# Fitting a nanobody to a DUF3168 domain

How does a binder grip a surface made of greasy side chains, scattered charges and exposed backbone? Covering hydrocarbon is generally favorable, but every polar group buried along with it needs a partner to replace the water it loses. That was the problem posed by this site, a patch of strands, loops and helix on a DUF3168 domain-containing protein from Betaproteobacteria.

The target sequence, possibly one domain of the protein, was: MADPLAWEMALTRAEFLRLLPVAVGDAPFRIDGDGIVSNGGPPPWRIRLEDRPPRAFGPVGIPVLAVTLEVDADGAARDAFIARFLLGYQRAGG

The starting binder was a 114-residue nanobody: QVQLQESGGGLVQAGGSLRLSCAASGSISNINAMGWYRQAPGKQREFVAISLSIGIMYAGSVKGRFTISRDNAKNTVYLQMNSLEPEDTAVYYCNVIAGVFSYWGQGTQVTVSA

Folding the sequences together gives this model.
């Protein structure tokens, strides 16, 4: 398994999951608690989510979601998957 | 994606001033928030100041002494720290939310001596 990637995202778990199909290229996956696992490949991948307390500033709250991604690929295939994944969430911009 | 470069920390006597800077570079889309947090030895990271589209918020302990500002042309956030006290000693971290991604700087040490 290649080195995992981690981000802190300013969105809810529900919003993360709603956007995930496009971010992974409509590849099938299954959700098992805090884990999300691709149904094989290419490439196989796994995501772990951790809800964290939101940042509150008066009436405004910013959600905080910790996201860990493991991609079972190297080189160009790994880079392509990661680029697509990131683009899917950049388009979501809030 | 987005890289953050912090600068401006250092050693200063109580009552003095420092100005922190944090420049964001890379694939910058929509910057939704820029802010400052700090962590003193043995303590949890705490909020200092944040600039949001709806306004600016400060922690009570720094209100009136610290001022956050932004230069949107440079994607840079500043923290002007005046009337510094030894209790302000901490590593100060820049935080930027671009789109849904939250980025943190490596931190800059601020030390306020009596």

Numbering runs sequentially along each chain, with no antibody scheme. All structures and changes in binding were predicted by computation, and none was checked by measurement.

In the starting model, the binder's CDR3 loop paired its backbone with target Glu8 and Ala10 and reached toward the helix around target Tyr89. Its CDR2 loop and framework met target Phe57 and Val60. Each design was made from, and compared with, the best design so far.

## 1. p.Phe101Val

The mutation p.Phe101Val was predicted to diminish binding. In CDR3, Phe101 had lain against target Trp7, Met9, Leu86, Tyr89 and Gln90. The shorter valine missed Met9 and Leu86, and binder Ile54 and Ile97 lost nonpolar contacts too. New hydrogen bonds from CDR1 to target Gln90 apparently did not compensate in this setting.

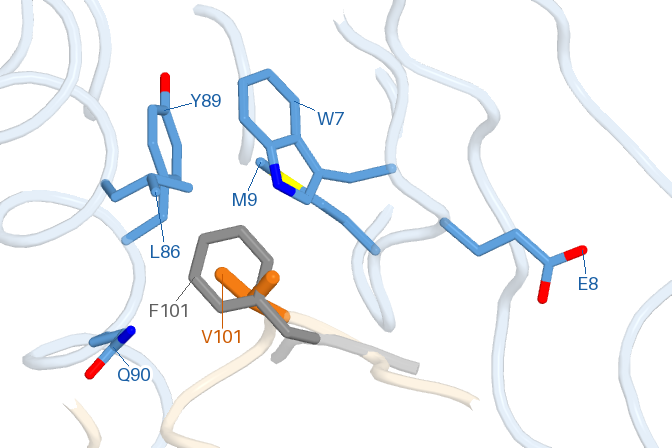
Binder p.Phe101Val near target Trp7, Met9, Leu86 and Tyr89, with the old side chain gray, the new one orange and target residues blue. Only one of the repeated predictions is pictured each time, with dashes for its possible hydrogen bonds; only those that persist from model to model count as bonds in the text.

## 2. p.Asn95Gln/p.Val100Glu

With p.Asn95Gln/p.Val100Glu, computed binding went down sharply, and the complex could not be modelled reliably. In CDR3, Asn95 had hydrogen-bonded to target Arg55, while Val100 had nestled against target Leu11, Tyr89 and Ala92. A carboxylate would plausibly be costly in those nonpolar surroundings, although the longer amide at 95 might also have interfered.

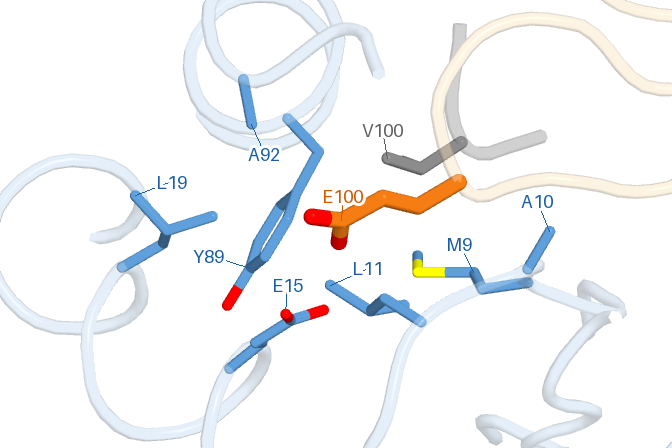
Binder p.Val100Glu, laid onto the earlier design's pose, near target Leu11, Tyr89 and Ala92.

## 3. p.Ala33Ser

The p.Ala33Ser design ranked about the same. Neither side chain at this CDR1 position made lasting contact with the target. Binder Asn95 and Ser102 lost their hydrogen bonds to target Arg55 without an evident penalty, and the starting design stayed in place.

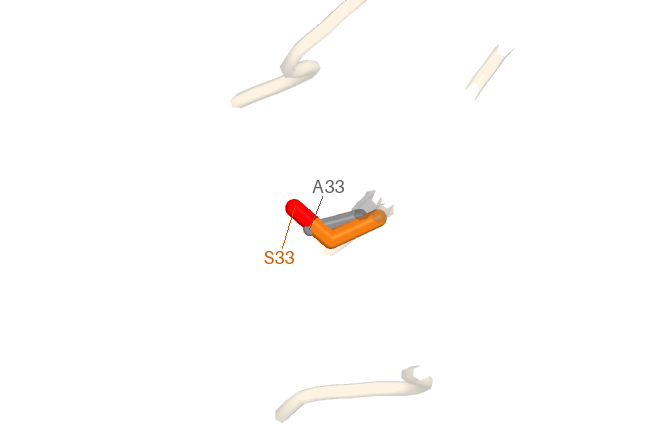
Binder p.Ala33Ser, with no target residue near enough to be drawn.

## 4. p.Asn32Tyr/p.Val100Trp/p.Ser102His

The combination p.Asn32Tyr/p.Val100Trp/p.Ser102His gave a predicted loss. Position 32 in CDR1 stayed clear of the target. Trp100 reached target Leu19 but left Ala92, and His102 in CDR3 gained contacts with target Met9, Ala10 and Pro63 while giving up serine's side-chain hydrogen bond to Glu8. Binder Ile54 and Ile97 also lost contacts, so the added bulk may have disturbed the fit.

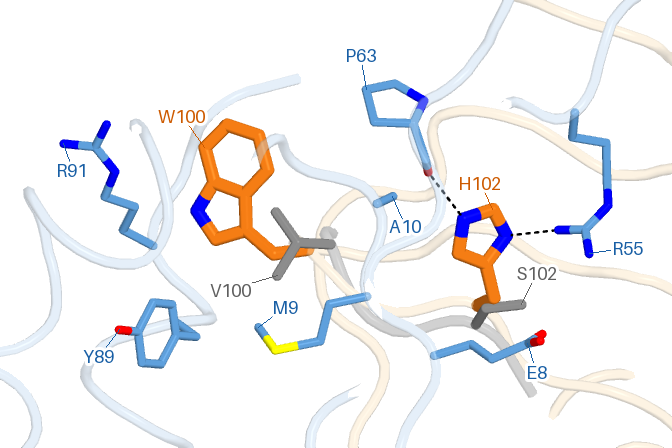
Binder p.Val100Trp/p.Ser102His near target Glu8, Met9, Ala10, Arg55 and Tyr89.

## 5. p.Leu52Pro/p.Ile97Leu/p.Ser102Pro

After p.Leu52Pro/p.Ile97Leu/p.Ser102Pro, the design ranked far worse and had no trustworthy placement. Leu52 in CDR2 had only grazed the target, and Ile97 in CDR3 had rested on target Ala10 and Ile62. Ser102 had paired its backbone with target Glu8. Proline lacks the backbone NH for such pairing, which made it a natural suspect, though no mutation was isolated.

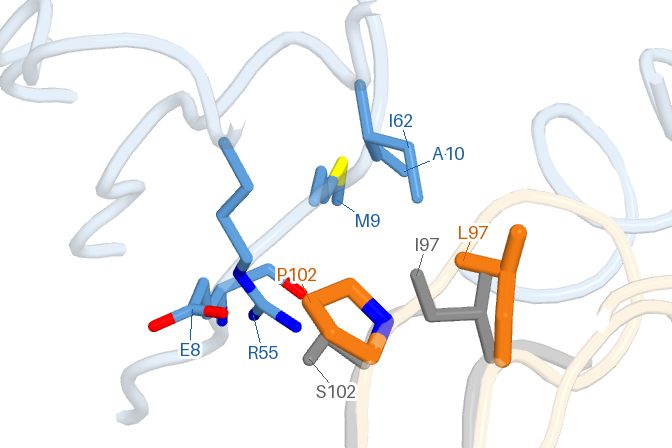
Binder p.Ile97Leu/p.Ser102Pro, superimposed on the earlier pose, near target Glu8, Ala10, Arg55 and Ile62.

## 6. p.Met57Phe

The mutation p.Met57Phe was predicted to boost binding. This CDR2 residue touched the target's own Phe57 both before and after. With the partner unchanged, the likely explanation was a better fit: a rigid aromatic ring offers another ring a broader face than flexible methionine does. This became the best design so far.

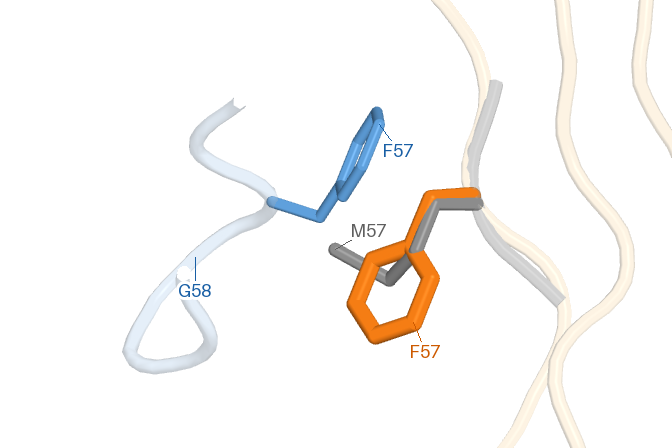
Binder p.Met57Phe beside target Phe57 and Gly58.

## 7. p.Asn95Asp

With p.Asn95Asp, the modelled interaction got weaker. The hydrogen bond to target Arg55 became a salt bridge, and binder Val100 gained contact with target Met9. These contacts did not explain the loss. One possibility was that removing water from the carboxylate cost more than the ion pair repaid.

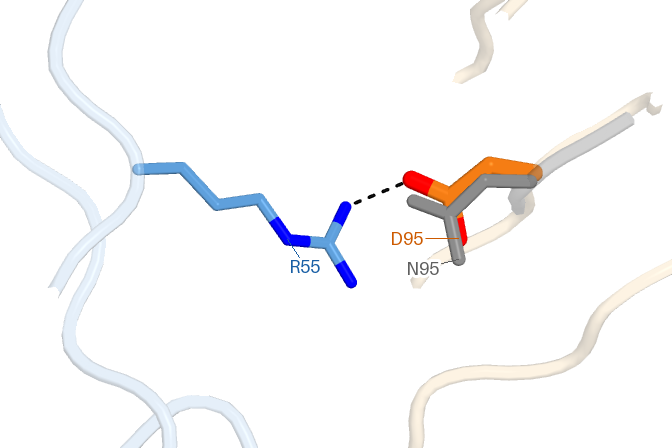
Binder p.Asn95Asp beside target Arg55.

## 8. p.Ser29Ile

Computed binding was essentially unchanged by p.Ser29Ile. Serine at this CDR1 position had no steady partner, whereas isoleucine leaned against target Gln90. That extra touch seemed worth little by itself, and the mutation was not retained here.

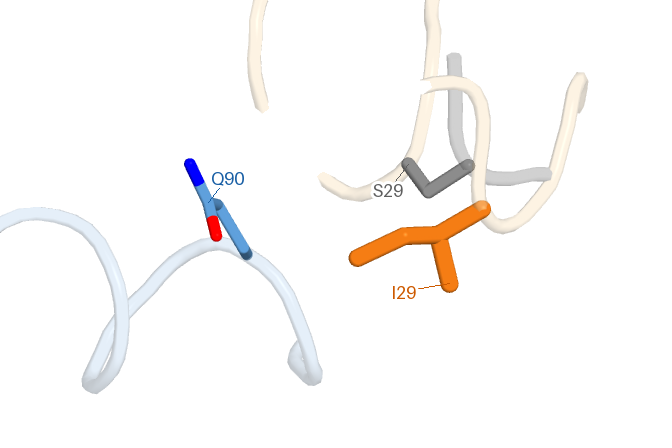
Binder p.Ser29Ile beside target Gln90.

## 9. p.Phe101Met

The p.Phe101Met design ranked worse. Methionine reached the same target residues as phenylalanine, and neighboring binder residues added hydrogen bonds to target Tyr89 and Gln90, although binder Ser102 lost its bond to target Arg55. The contacts offered no clear cause; the flexible chain may have filled this space less snugly.

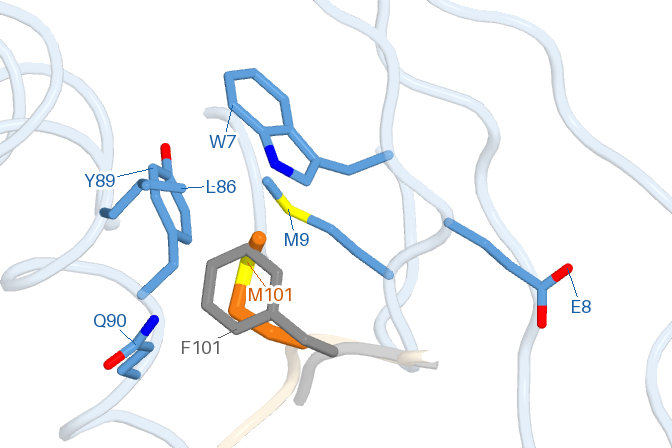
Binder p.Phe101Met among target Trp7, Met9, Leu86, Tyr89 and Gln90.

## 10. p.Ile97Lys

A large predicted loss followed p.Ile97Lys, and no dependable binding arrangement emerged. Ile97 had covered target Ala10 and Ile62. Lysine probably forced a positive charge onto that nonpolar patch, with the like charge of target Arg55 nearby. Here a single mutation accounted for the whole decline.

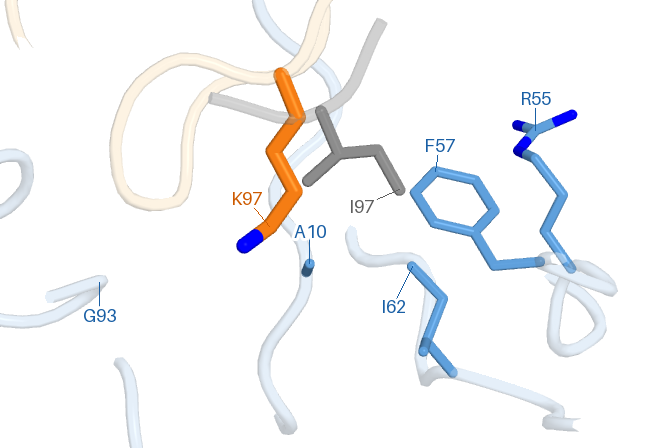
Binder p.Ile97Lys near target Ala10, Arg55, Phe57 and Ile62.

## 11. p.Val100Thr

The p.Val100Thr design ranked level with the best design so far and was not adopted. Threonine, shaped much like valine, kept the backbone pairing with target Ala10 and the contact with Leu11. It touched target Ala92 and traded nonpolar contact with Tyr89 for hydrogen bonding to that residue's backbone. A hydroxyl seemed tolerable where it had a partner.

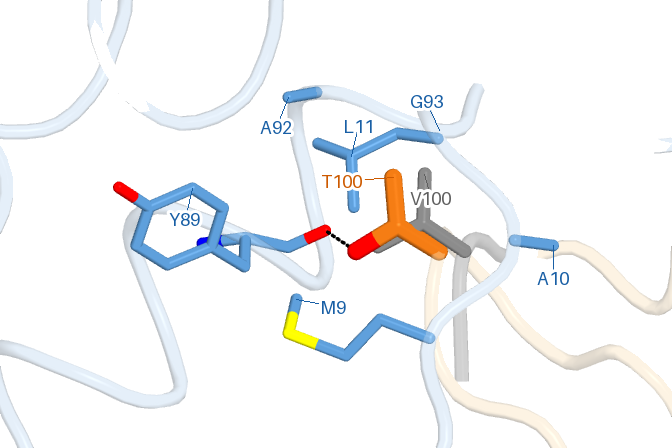
Binder p.Val100Thr near target Ala10, Leu11, Tyr89 and Ala92.

## 12. p.Ile54Phe/p.Ile56Thr/p.Phe57Ala

For p.Ile54Phe/p.Ile56Thr/p.Phe57Ala, computed binding fell steeply, leaving the binder's position uncertain. In CDR2, Ile54 had touched target Val60, and Ile56 had no regular contact. Alanine at 57 removed the ring that had met target Phe57. That was a plausible cause, but the other mutations could have contributed.

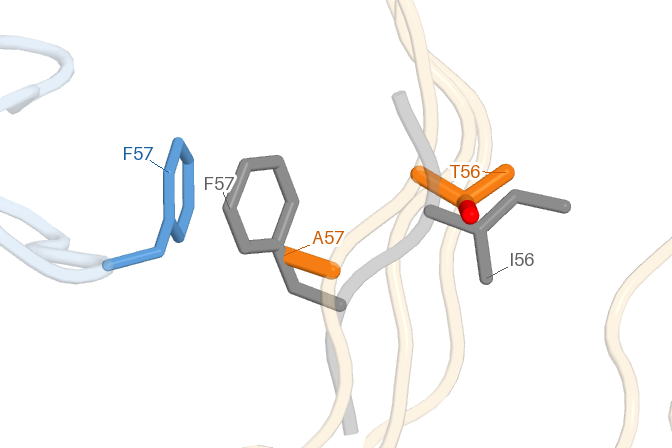
Binder p.Ile56Thr/p.Phe57Ala near target Phe57.

## 13. p.Leu52Met/p.Ser102His

The pair p.Leu52Met/p.Ser102His was predicted to diminish binding greatly. Met52 settled onto target Val60 and Ile62, and His102 spread across target Glu8, Met9, Ala10 and Arg55. But the side-chain hydrogen bond to Glu8 vanished again, while binder Asn95 let go of target Arg55 and binder Ile97 of target Ala10. Histidine may have crowded this region, though it was never tested alone.

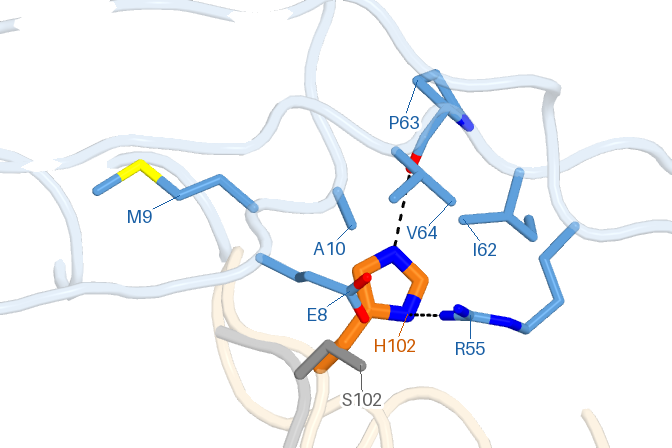
Binder p.Ser102His near target Glu8, Met9, Ala10, Arg55 and Pro63.

## 14. p.Ser29Ile/p.Leu52Asp/p.Ile54Arg

With p.Ser29Ile/p.Leu52Asp/p.Ile54Arg, the modelled interaction got stronger. Ile29 met target Gln90, Asp52 just brushed target Phe57, and Arg54 exchanged isoleucine's contact with target Val60 for a hydrogen bond to the backbone of target Phe57.

The wider interface shifted as well. Binder Asn30 hydrogen-bonded to the backbone of target Gln90 and Ala92, and binder Ala33 met target Phe57. Binder Phe47 and Phe57 lost contact with that ring, and binder Ile97 with target Ile62. Since p.Ser29Ile alone had been neutral, the gain presumably needed one or both CDR2 changes. All three mutations were carried forward.

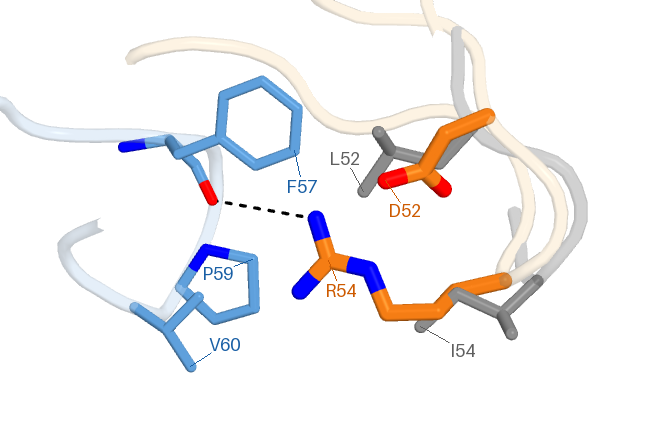
Binder p.Leu52Asp/p.Ile54Arg near target Phe57, Pro59 and Val60, with the old binder laid onto the new pose.

## 15. p.Asn32Gln/p.Phe101His

The p.Asn32Gln/p.Phe101His design ranked much worse and could not be placed with confidence. Asn32 had only skirted the target's tail, from Ala92 to Gly94. Histidine kept a ring at 101 but brought polar nitrogens to a largely hydrophobic patch, perhaps the greater of the two disturbances.

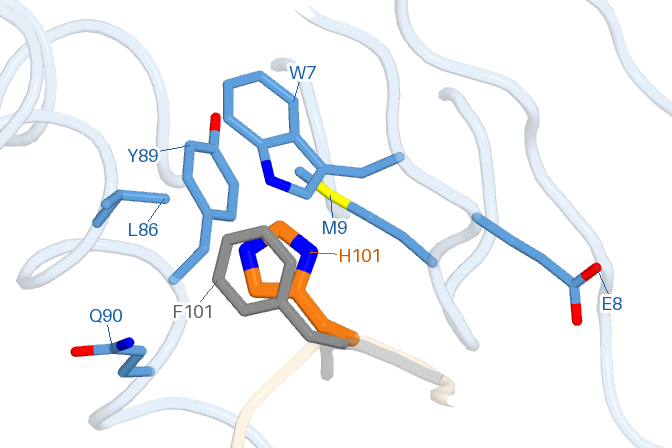
Binder p.Phe101His, overlaid on the earlier pose, among target Trp7, Met9, Leu86 and Tyr89.

## 16. p.Phe101Ala

Computed binding went down with p.Phe101Ala. The methyl group made only glancing contact with target Glu8, Met9 and Tyr89, and binder Val100 lost target Met9. Binder Ile29 gained contacts with target Leu87 and Gln90, and binder Ala98 with Gln90, but alanine probably left too much of the patch uncovered.

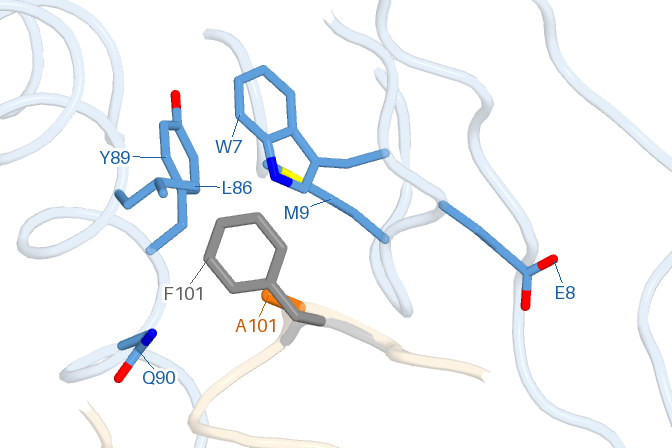
Binder p.Phe101Ala near target Trp7, Glu8, Met9 and Tyr89.

## 17. p.Gly99Leu/p.Phe101Tyr

The pair p.Gly99Leu/p.Phe101Tyr brought a large predicted loss, with no credible model of the complex. Gly99 in CDR3 had lain lightly against target Tyr89, Gln90, Ala92 and Gly93. Leucine could have crowded that stretch or strained the loop, and tyrosine's hydroxyl may have lacked room or a partner. Their effects could not be separated.

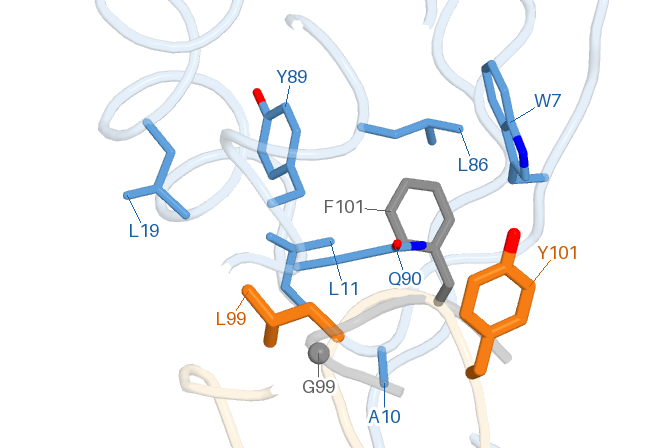
Binder p.Gly99Leu/p.Phe101Tyr near target Trp7, Leu11, Leu86, Tyr89 and Gln90.

## 18. p.Ile29Asp/p.Asn32His/p.Gly99Asn

The modelled interaction weakened with p.Ile29Asp/p.Asn32His/p.Gly99Asn. Asp29 lost isoleucine's contact with target Gln90, and His32 remained marginal. Asn99 touched Gln90 and hydrogen-bonded to its backbone, but binder Asn30 lost its bonds to the backbone of target Gln90 and Ala92, and binder Val100 its pairing with target Tyr89. The new bond seemed a poor trade for that network.

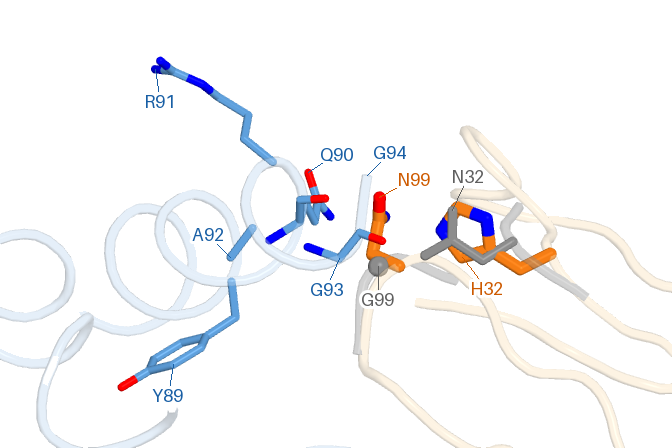
Binder p.Asn32His/p.Gly99Asn beside the target stretch from Tyr89 to Gly94.

## 19. p.Ala33Ser/p.Phe101Val

Together, p.Ala33Ser/p.Phe101Val gave a predicted gain and were kept. Ser33 gave up alanine's contact with target Phe57. Val101 held target Trp7, Tyr89 and Gln90 while releasing Met9 and Leu86. Binder Ile29 reached target Leu87 and hydrogen-bonded through its backbone to Gln90, which binder Ala98 now touched as well.

On the starting design, these mutations had separately been neutral and unfavorable. Valine perhaps let the remodelled CDR1 approach the helix while still covering surface that alanine could not. Neither mutation was tested alone in this background, so the credit stayed with the pair.

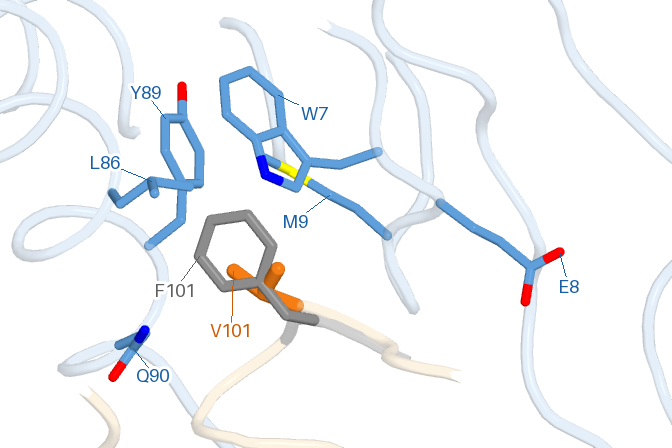
Binder p.Phe101Val near target Trp7, Met9, Leu86, Tyr89 and Gln90.

## What the predictions favored

The best design overall carried p.Ser29Ile/p.Ala33Ser/p.Leu52Asp/p.Ile54Arg/p.Met57Phe/p.Phe101Val. It ranked far better than the start, and its interface was predicted with confidence.

Its sequence was: QVQLQESGGGLVQAGGSLRLSCAASGSIININSMGWYRQAPGKQREFVAISDSRGIFYAGSVKGRFTISRDNAKNTVYLQMNSLEPEDTAVYYCNVIAGVVSYWGQGTQVTVSA

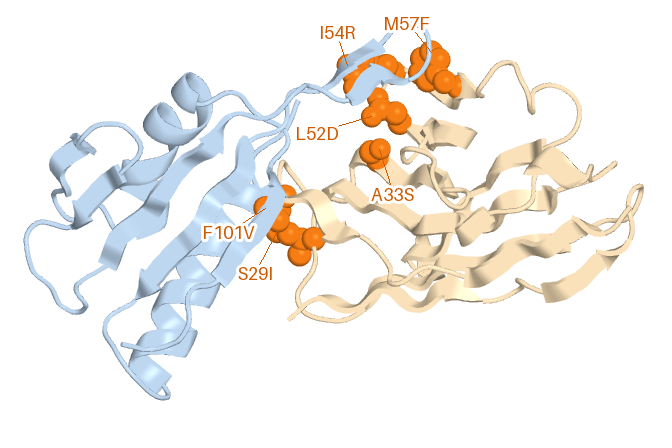
The whole final complex, with the target pale blue, the binder pale orange and side chains that differ from the start shown as orange spheres.

The predictions favored a CDR3 whose backbone paired with the target: binder Ser102 with target Glu8, Val100 with Ala10 and Tyr89, and Gly99 with Gln90. Its side chains were best kept modest, with isoleucine at 97, glycine at 99, valine or threonine at 100 and serine at 102. Neutral Asn95 was preferred to aspartate opposite target Arg55. Position 101 wanted a hydrophobic group against target Trp7 and Tyr89: phenylalanine at first, and valine alongside Ser33 and the other retained mutations.

Around that core, the models favored an aromatic ring at binder position 57. In the final complex it again met target Phe57, as did binder Phe47, Ile50 and Asp52. Arg54 showed no steady contact there, leaving its role uncertain. CDR1 held the end of the target's helix through nonpolar Ile29 and the hydrogen bonds of Asn30.

The clearest things to avoid were lysine at 97, aspartate at 95, and alanine or methionine at 101. Glutamate or tryptophan at 100, polar rings at 101, larger residues at 99, and proline or histidine at 102 were suspect, but appeared only in combinations. Above all, the predictions favored side chains that fitted with their neighbors and left the backbone pairing intact; extra contacts alone did not ensure a predicted gain.